The surface that this antibody Fv covers on its target, a bacterial cupin, is a patch of β-strands and their connecting loops, with a helix along one side. Acidic and basic side chains lie there among a few nonpolar ones.

The target sequence is: MTQPIHPVGGATFDLAAVEREMRREDAYQREGHTARTLVREPDLRIVLIVMKAGARMAEHRASETVSVHALSGHVRLRLPDKTVELPFGRLLVLEKGLRHDVEAIEESAFLLTLGWKSP

The starting design is: VH: QVQLQQSGPRLVRPSQTLSLTCAISGDSITNDYVFWSWIRQSPSRGLEWLGRTFLGSDPFNDYAVSVKSRITVNPDTSRNQFTLQLNSVTPEDTALYYCARKYVSDGGSGSYFDYWGQGTLVTVSS VL: QSALTQPASVSGSPGQSITISCTGTSSDVRIDESVSWYQQHPDKAPKVLLYEVSKRASGVSSRFSGSKSGNTASLTISGLQAEDQADYHCSSRTRRIPTVFGGGTKLTVL

This is the structural model for those sequences.
Amino acid sequence: MTQPIHPVGGATFDLAAVEREMRREDAYQREGHTARTLVREPDLRIVLIVMKAGARMAEHRASETVSVHALSGHVRLRLPDKTVELPFGRLLVLEKGLRHDVEAIEESAFLLTLGWKSP
Amino acid sequence: QVQLQQSGPRLVRPSQTLSLTCAISGDSITNDYVFWSWIRQSPSRGLEWLGRTFLGSDPFNDYAVSVKSRITVNPDTSRNQFTLQLNSVTPEDTALYYCARKYVSDGGSGSYFDYWGQGTLVTVSS
Amino acid sequence: QSALTQPASVSGSPGQSITISCTGTSSDVRIDESVSWYQQHPDKAPKVLLYEVSKRASGVSSRFSGSKSGNTASLTISGLQAEDQADYHCSSRTRRIPTVFGGGTKLTVL
């Protein structure tokens, strides 16, 4: 298991390299997508997700307010009242509790950043 | 049957704007499962993707880095067509220009260009 | 410089098999599941042969097959016929750009 080295006072991630590693995982090959938590702090979580073209992540609710930042490819999110297209570089903020699904129109990667509080 | 019909001038002077139109029949420009694209071809560079427009429920455009500062792709839903505008052209922009539809297959099998216009050879010369 | 490298030309005799390679030039260009292949006859627009590496488009002969290994995708044409003489283009993507093309390969049938 390879993890980035975390220098004192900060942590950096080579997201493109992490994406390549994640695409070699069994879950990616089997399920068409996988996720990796890069940061888990009492008040912050950062998660990287990679998806094969055509893969879908089942509908669920945002547990916290979350930003969705497309790093590569193109994902489509269906919200209750609209559909959102996230090509490279586009950012979406989902409010807490909002139902959504995710479809990868192209092979994609996106970064989730959310505030985290104990239940 | 989907058909893409191109039109526009074939000779453009340096520093002017190259403008081409692609008219769509047999499909709607607002199709959620396709991207409407411009691609050019020259002997020295081969096929070169220039940009795309998507006119589903959440419209957007993407452009190639090499032309991003000069290019606009303008959809027109009322006429079911889209245009390419490339500003400040030079002789390096001389090429055979194609419009094309990029299709996303159901079930996520991937995407590919399934219909192409007839091509327009545009010469940039004084 | 193309993001994808293809041989400039390939030749073969009728009935033989030939293979055309398409290699990412490293960095952000990957040969992944998004590879597609196009055939272009003189004075014609390109026509899709394969997508998603190995899936044949509707109406494309099973003589056309595709594969990938490492950072190289391959188009194989078996049972070569005179009408296969054309230019062949591979296409993939970069992290930021949804479409890039190879430089193209001219296939000559001798």

Nothing here has been measured at the bench: both the structures and the outcomes come from a model that predicts protein structure. Residues are numbered sequentially along each chain, not by an antibody scheme. Binder residues carry the label VH or VL, and unlabelled residues belong to the target. Each mutant is made from the baseline, meaning the best design so far, and compared with it.

What happens when VH F54E puts a glutamate in place of a phenylalanine in CDR-H2?

The mutant is predicted to bind far worse, and the starting design remains the baseline. The ring of VH F54 rests against the target's E85. With glutamate there, the model cannot place the antibody reliably, so there are no new contacts to read. The replacement probably costs a broad packing surface while also setting one negative charge beside another.

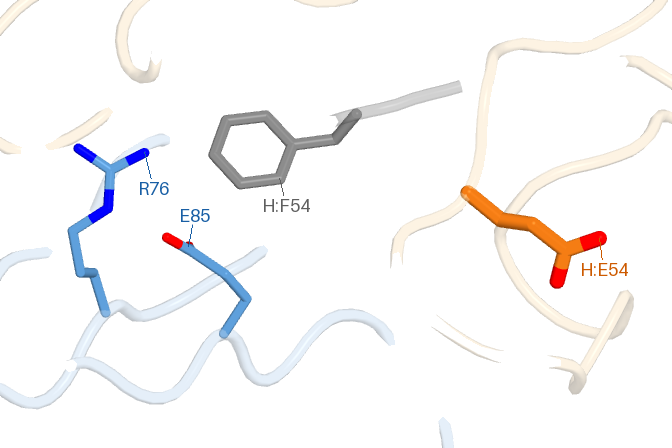
VH F54E, with the mutant laid onto the baseline pose, shows the old side chain in gray, the new one in orange and target residues R76 and E85 in blue. The close-ups each come from a single predicted structure, whose polar contacts are dashed; some don't hold up in repeat predictions, and the text doesn't count them.

How does VH S105V, from serine to valine in CDR-H3, affect the design?

It is predicted to bind better and becomes the baseline. The serine has no consistent contact with the target, and the valine only grazes A53. More changes elsewhere: VH D32 now lies against R76, VH Y33 against I105 and VH F35 against E106, while VH V104 leaves I105 and VL R95 loses its packing against S72. Because a β-branched side chain restricts the backbone, the valine may act mainly by shaping its loop and shifting how the neighbouring loops sit.

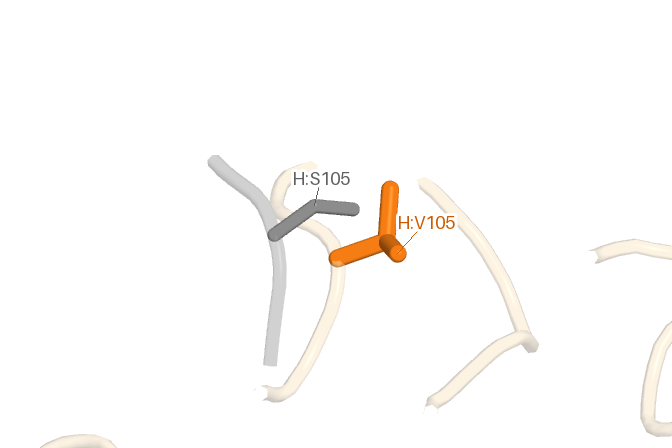
VH S105V is shown with the old binder laid onto the new pose and no target residue near enough to draw.

Does it matter if VH F54Y adds a hydroxyl to the CDR-H2 ring?

Yes, this mutant is predicted to bind much worse, and the phenylalanine stays. In the baseline, VH F54 sits against H74 and E85, whereas the tyrosine version yields no trustworthy complex. Keeping an aromatic ring is evidently not enough. The site may lack room for the hydroxyl, or bury it without a partner, and a preference for a wholly nonpolar side chain would also fit the glutamate result.

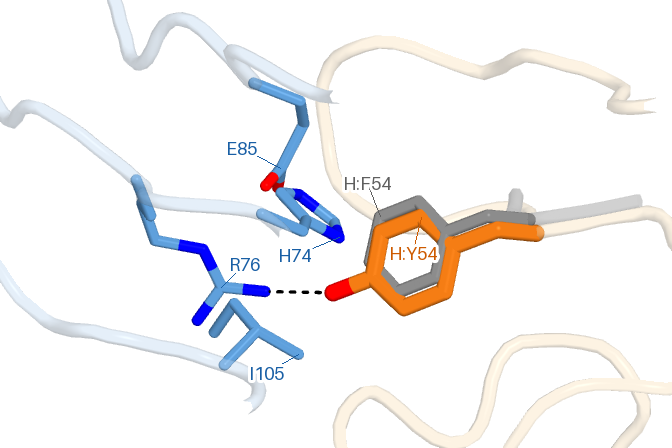
VH F54Y appears with target residues H74, R76, E85 and I105.

What comes of VL R96N, which trades an arginine in CDR-L3 for a shorter, neutral asparagine?

Predicted binding is about the same, so the baseline keeps its arginine. Both side chains lean on the target's F88. An arginine can interact favourably with an aromatic ring through its charge, but this contact appears to need neither that charge nor the long reach.

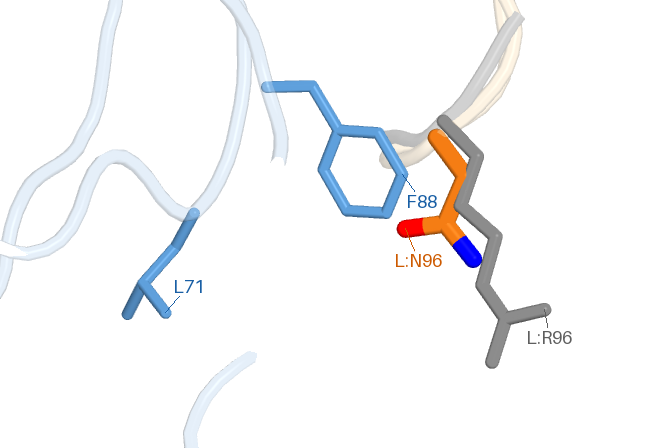
VL R96N is drawn beside target residues L71 and F88.

And if VH F35Y turns a phenylalanine in CDR-H1 into tyrosine?

The mutant is predicted to bind better, and the replacement is carried forward with VH S105V. The phenylalanine touches H74, I105 and E106. The tyrosine gives up I105, stays against H74 and E106, and adds a hydrogen bond to H74. That suggests why a hydroxyl suits this position: it finds a polar partner while the ring continues to pack.

The surrounding contacts also rearrange. VH V104 returns to I105, VH S109 meets A53 and VL R95 settles against E19. Meanwhile VH D32 loses its packing against R76, VH Y33 parts from I105, and the backbone hydrogen bond between VH G107 and A53 disappears.

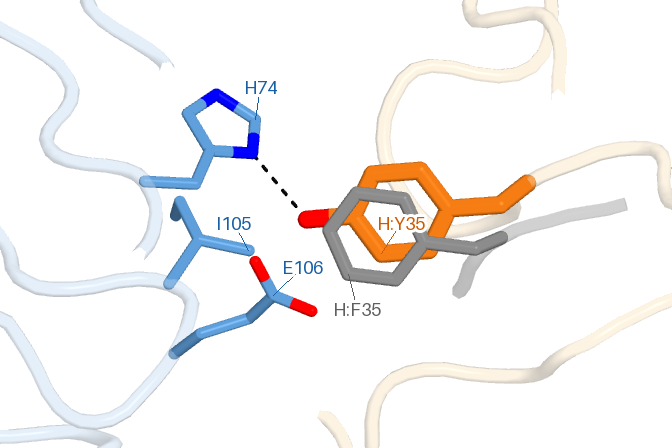
VH F35Y is shown among target residues H74, I105 and E106.

What does a glutamate do further along CDR-H2, in VH F60E?

This version is predicted to bind far worse and is set aside. VH F60 lies across H74, E85 and P87, and without it the model settles on no dependable arrangement of the complex. Histidine and proline both offer good surfaces for an aromatic ring. Glutamate would cover them poorly and would probably be repelled by E85.

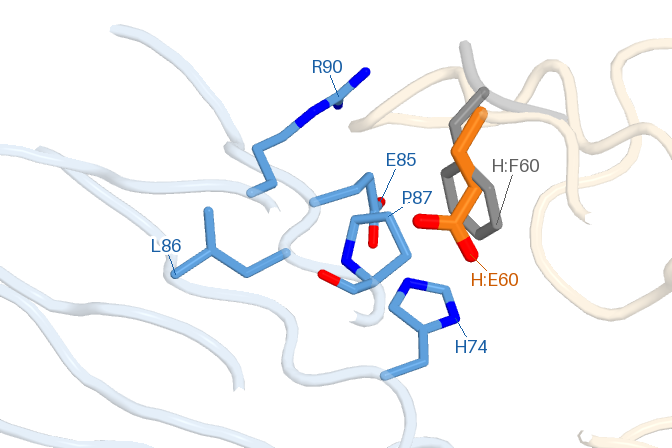
VH F60E is laid onto the baseline pose, with target residues H74, E85, L86, P87 and R90.

How does the design respond to VH D32T, which removes a negative charge from CDR-H1?

It is predicted to bind about as well as the baseline, which is retained. Aspartate and threonine both form a hydrogen bond to R76 through their backbone, and such a bond can survive a change of side chain. VL R95 loses a backbone hydrogen bond to S72, at no evident cost.

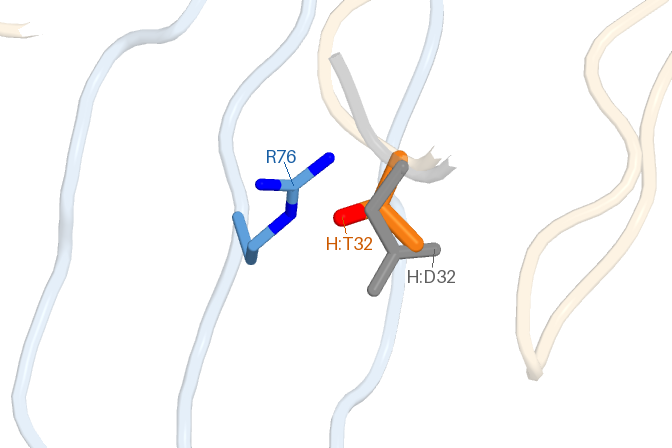
VH D32T appears next to target residue R76.

What follows when VH G108L gives a glycine in CDR-H3 a leucine side chain?

The mutant is predicted to bind worse, so the glycine is kept. Like the glycine, the leucine only brushes A53 and G54, gaining no real packing for its bulk. VH S109 loses its contact with A53, and VH D106 comes close to the similarly charged E103. Glycine permits backbone angles that other residues find difficult, so the leucine may be distorting the loop.

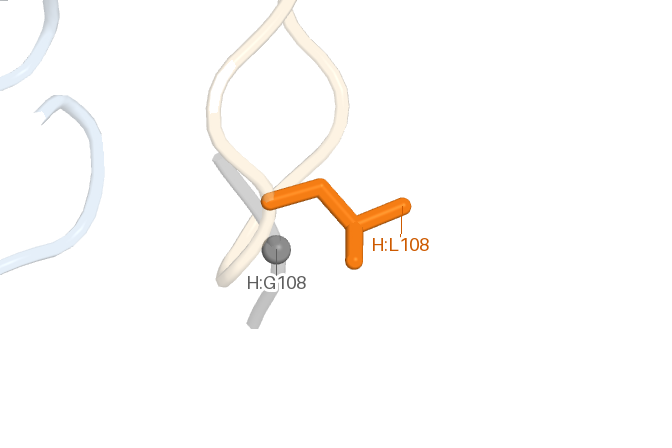
VH G108L is shown with no target residue close enough to be drawn.

What is the effect of VL R93N, another exchange of arginine for asparagine in CDR-L3?

With asparagine here, the antibody is predicted to bind worse, and the baseline stands. VL R93 forms a salt bridge with E107 and a hydrogen bond to its backbone. The asparagine makes no lasting contact, presumably because it lacks both the length and the charge. In addition, VL R30 approaches the positively charged R20, and VL R95 loses its backbone hydrogen bond to S72.

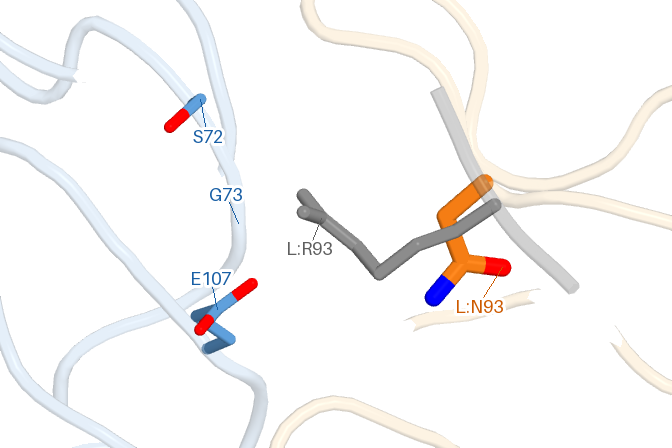
VL R93N is drawn with target residues S72, G73 and E107.

How does asparagine compare with the CDR-H1 tyrosine in VH Y35N?

The asparagine mutant is predicted to bind much worse and is not taken forward. VH Y35 hydrogen-bonds to H74 and rests against both H74 and E106, while the mutant cannot be positioned on the target with any confidence. Asparagine can form hydrogen bonds too, but it is short and has no ring. Taken with the phenylalanine version, this suggests that aromatic packing is the main requirement and the hydroxyl an added benefit.

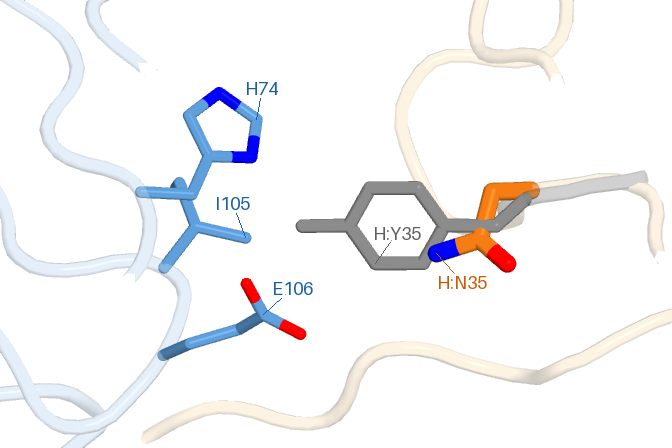
VH Y35N is laid onto the baseline pose beside target residues H74, I105 and E106.

What if the same CDR-H3 glycine becomes glutamate, in VH G108E?

The result is predicted to bind far worse, leaving the baseline as it is. The glycine's faint contact with A53 and G54 shrinks to A53 alone, and VL R95 loses both its packing against E19 and its backbone hydrogen bond to S72. These changes hardly explain so large a drop. The loop may need glycine, as the leucine result also implies, and extra negative charge may be unwelcome at a site containing E103, E106 and E107.

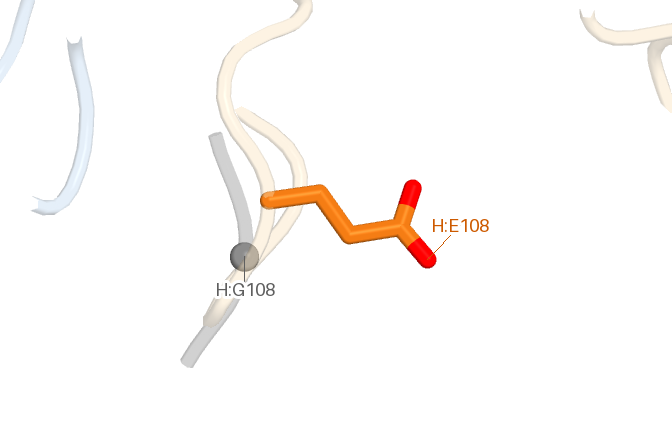
VH G108E appears without target residues, since none lies near enough to draw.

Does serine in CDR-H1, as VH D32S, make a difference?

Predicted binding is essentially unchanged, and the aspartate remains. As with threonine, the backbone hydrogen bond to R76 persists and the one from VL R95 to S72 is lost. In this baseline, the position seems to accept several small polar side chains.

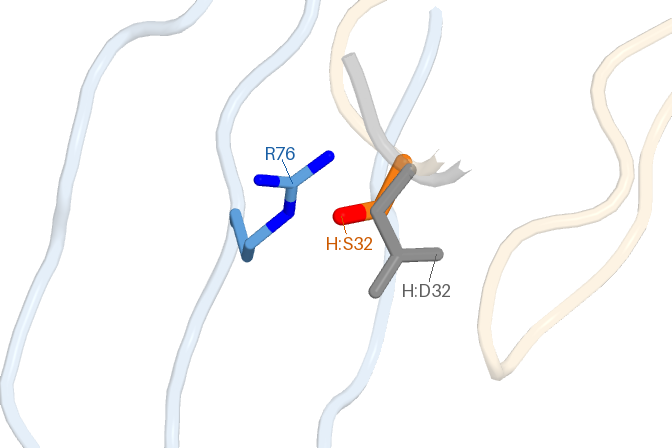
VH D32S is shown alongside target residue R76.

What happens when VH D106R reverses a charge in CDR-H3?

The mutant is predicted to bind better and takes over as the baseline. The aspartate has no regular partner on the target, whereas the arginine hydrogen-bonds to the backbone of G54. VH D32 now lies against R76 and forms a salt bridge with it, and VH V104 moves from I105 to E106. The contact of VH S109 with A53 is lost, as is a backbone hydrogen bond from VH P59 to R90. The arginine's reach probably helps, and its positive charge may suit the acidic residues in this part of the site.

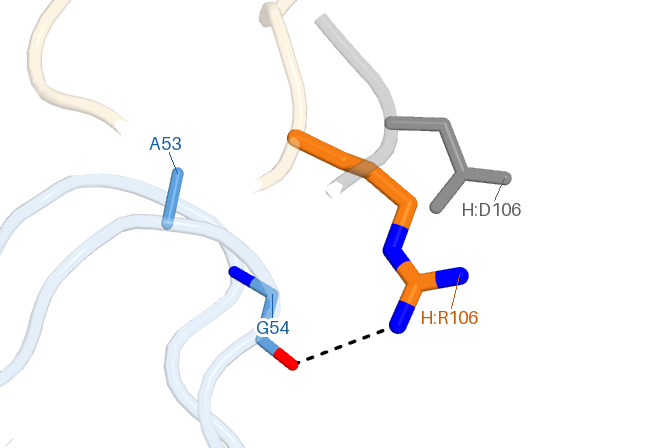
VH D106R is shown with the old binder laid onto the new pose, near target residues A53 and G54.

How does VH N31E, from asparagine to glutamate in CDR-H1, fare?

It is predicted to bind better, and the replacement is kept. Neither side chain touches the target consistently, so direct contacts do not explain the gain. Nearby, VH Y33 comes to rest against G54 and hydrogen-bonds to the backbone of A104, while VH D32 loses its packing against R76 and moves near the like charge of E103. The glutamate may work indirectly, by altering how the loop sits.

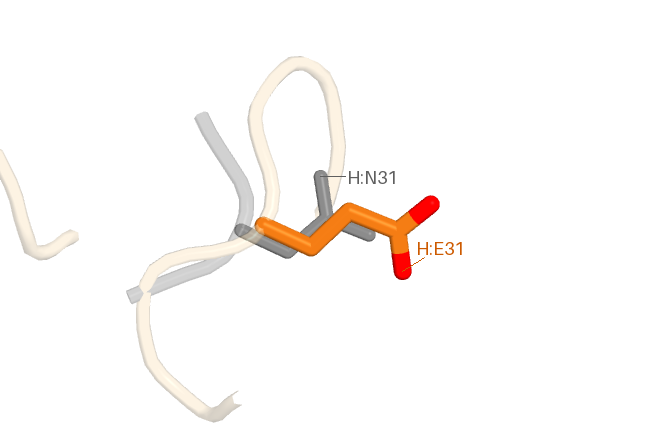
VH N31E is drawn with no target residue within range of the view.

The best design overall carries VH N31E/F35Y/S105V/D106R with an unchanged VL, and it is predicted to bind far better than the start, through a confidently modelled interface. Its sequence is: VH: QVQLQQSGPRLVRPSQTLSLTCAISGDSITEDYVYWSWIRQSPSRGLEWLGRTFLGSDPFNDYAVSVKSRITVNPDTSRNQFTLQLNSVTPEDTALYYCARKYVVRGGSGSYFDYWGQGTLVTVSS VL: QSALTQPASVSGSPGQSITISCTGTSSDVRIDESVSWYQQHPDKAPKVLLYEVSKRASGVSSRFSGSKSGNTASLTISGLQAEDQADYHCSSRTRRIPTVFGGGTKLTVL

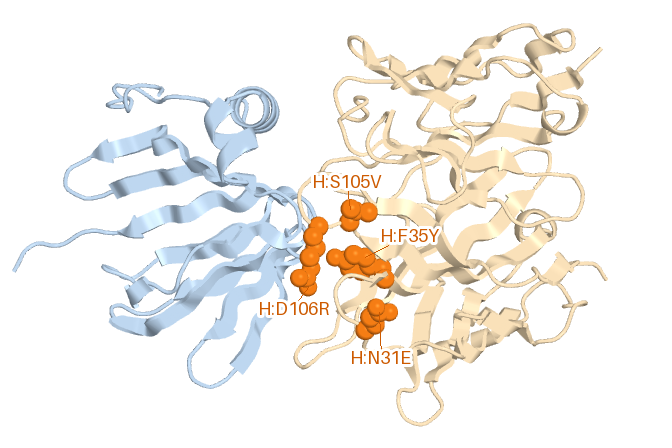
The whole final complex is shown with the target in pale blue, the binder in pale orange and the side chains that differ from the start as orange spheres.

What, then, does this target want from a binder?

The predictions favour aromatic rings around H74, E85, P87, I105 and E106: phenylalanine at VH 54 and VH 60, and tyrosine at VH 35, where the hydroxyl has hydrogen-bond partners. Around these rings they favour complementary charges, notably arginine at VL 93 for E107. The modelled salt bridges from VH R52 to E106, VH D58 to R90 and VL R95 to E19 fit that pattern, though no mutant tests them. In CDR-H3, the preferred residues are valine at VH 105, arginine at VH 106 and glycine at VH 108. Glutamate is favoured at VH 31 despite making no steady contact, while VH 32 and VL 96 tolerate the polar replacements tried.

The predictions argue against replacing the central rings with acidic or small polar side chains, adding a hydroxyl at VH 54, giving up the long, charged side chain at VL 93, or putting a bulky or acidic residue at VH 108.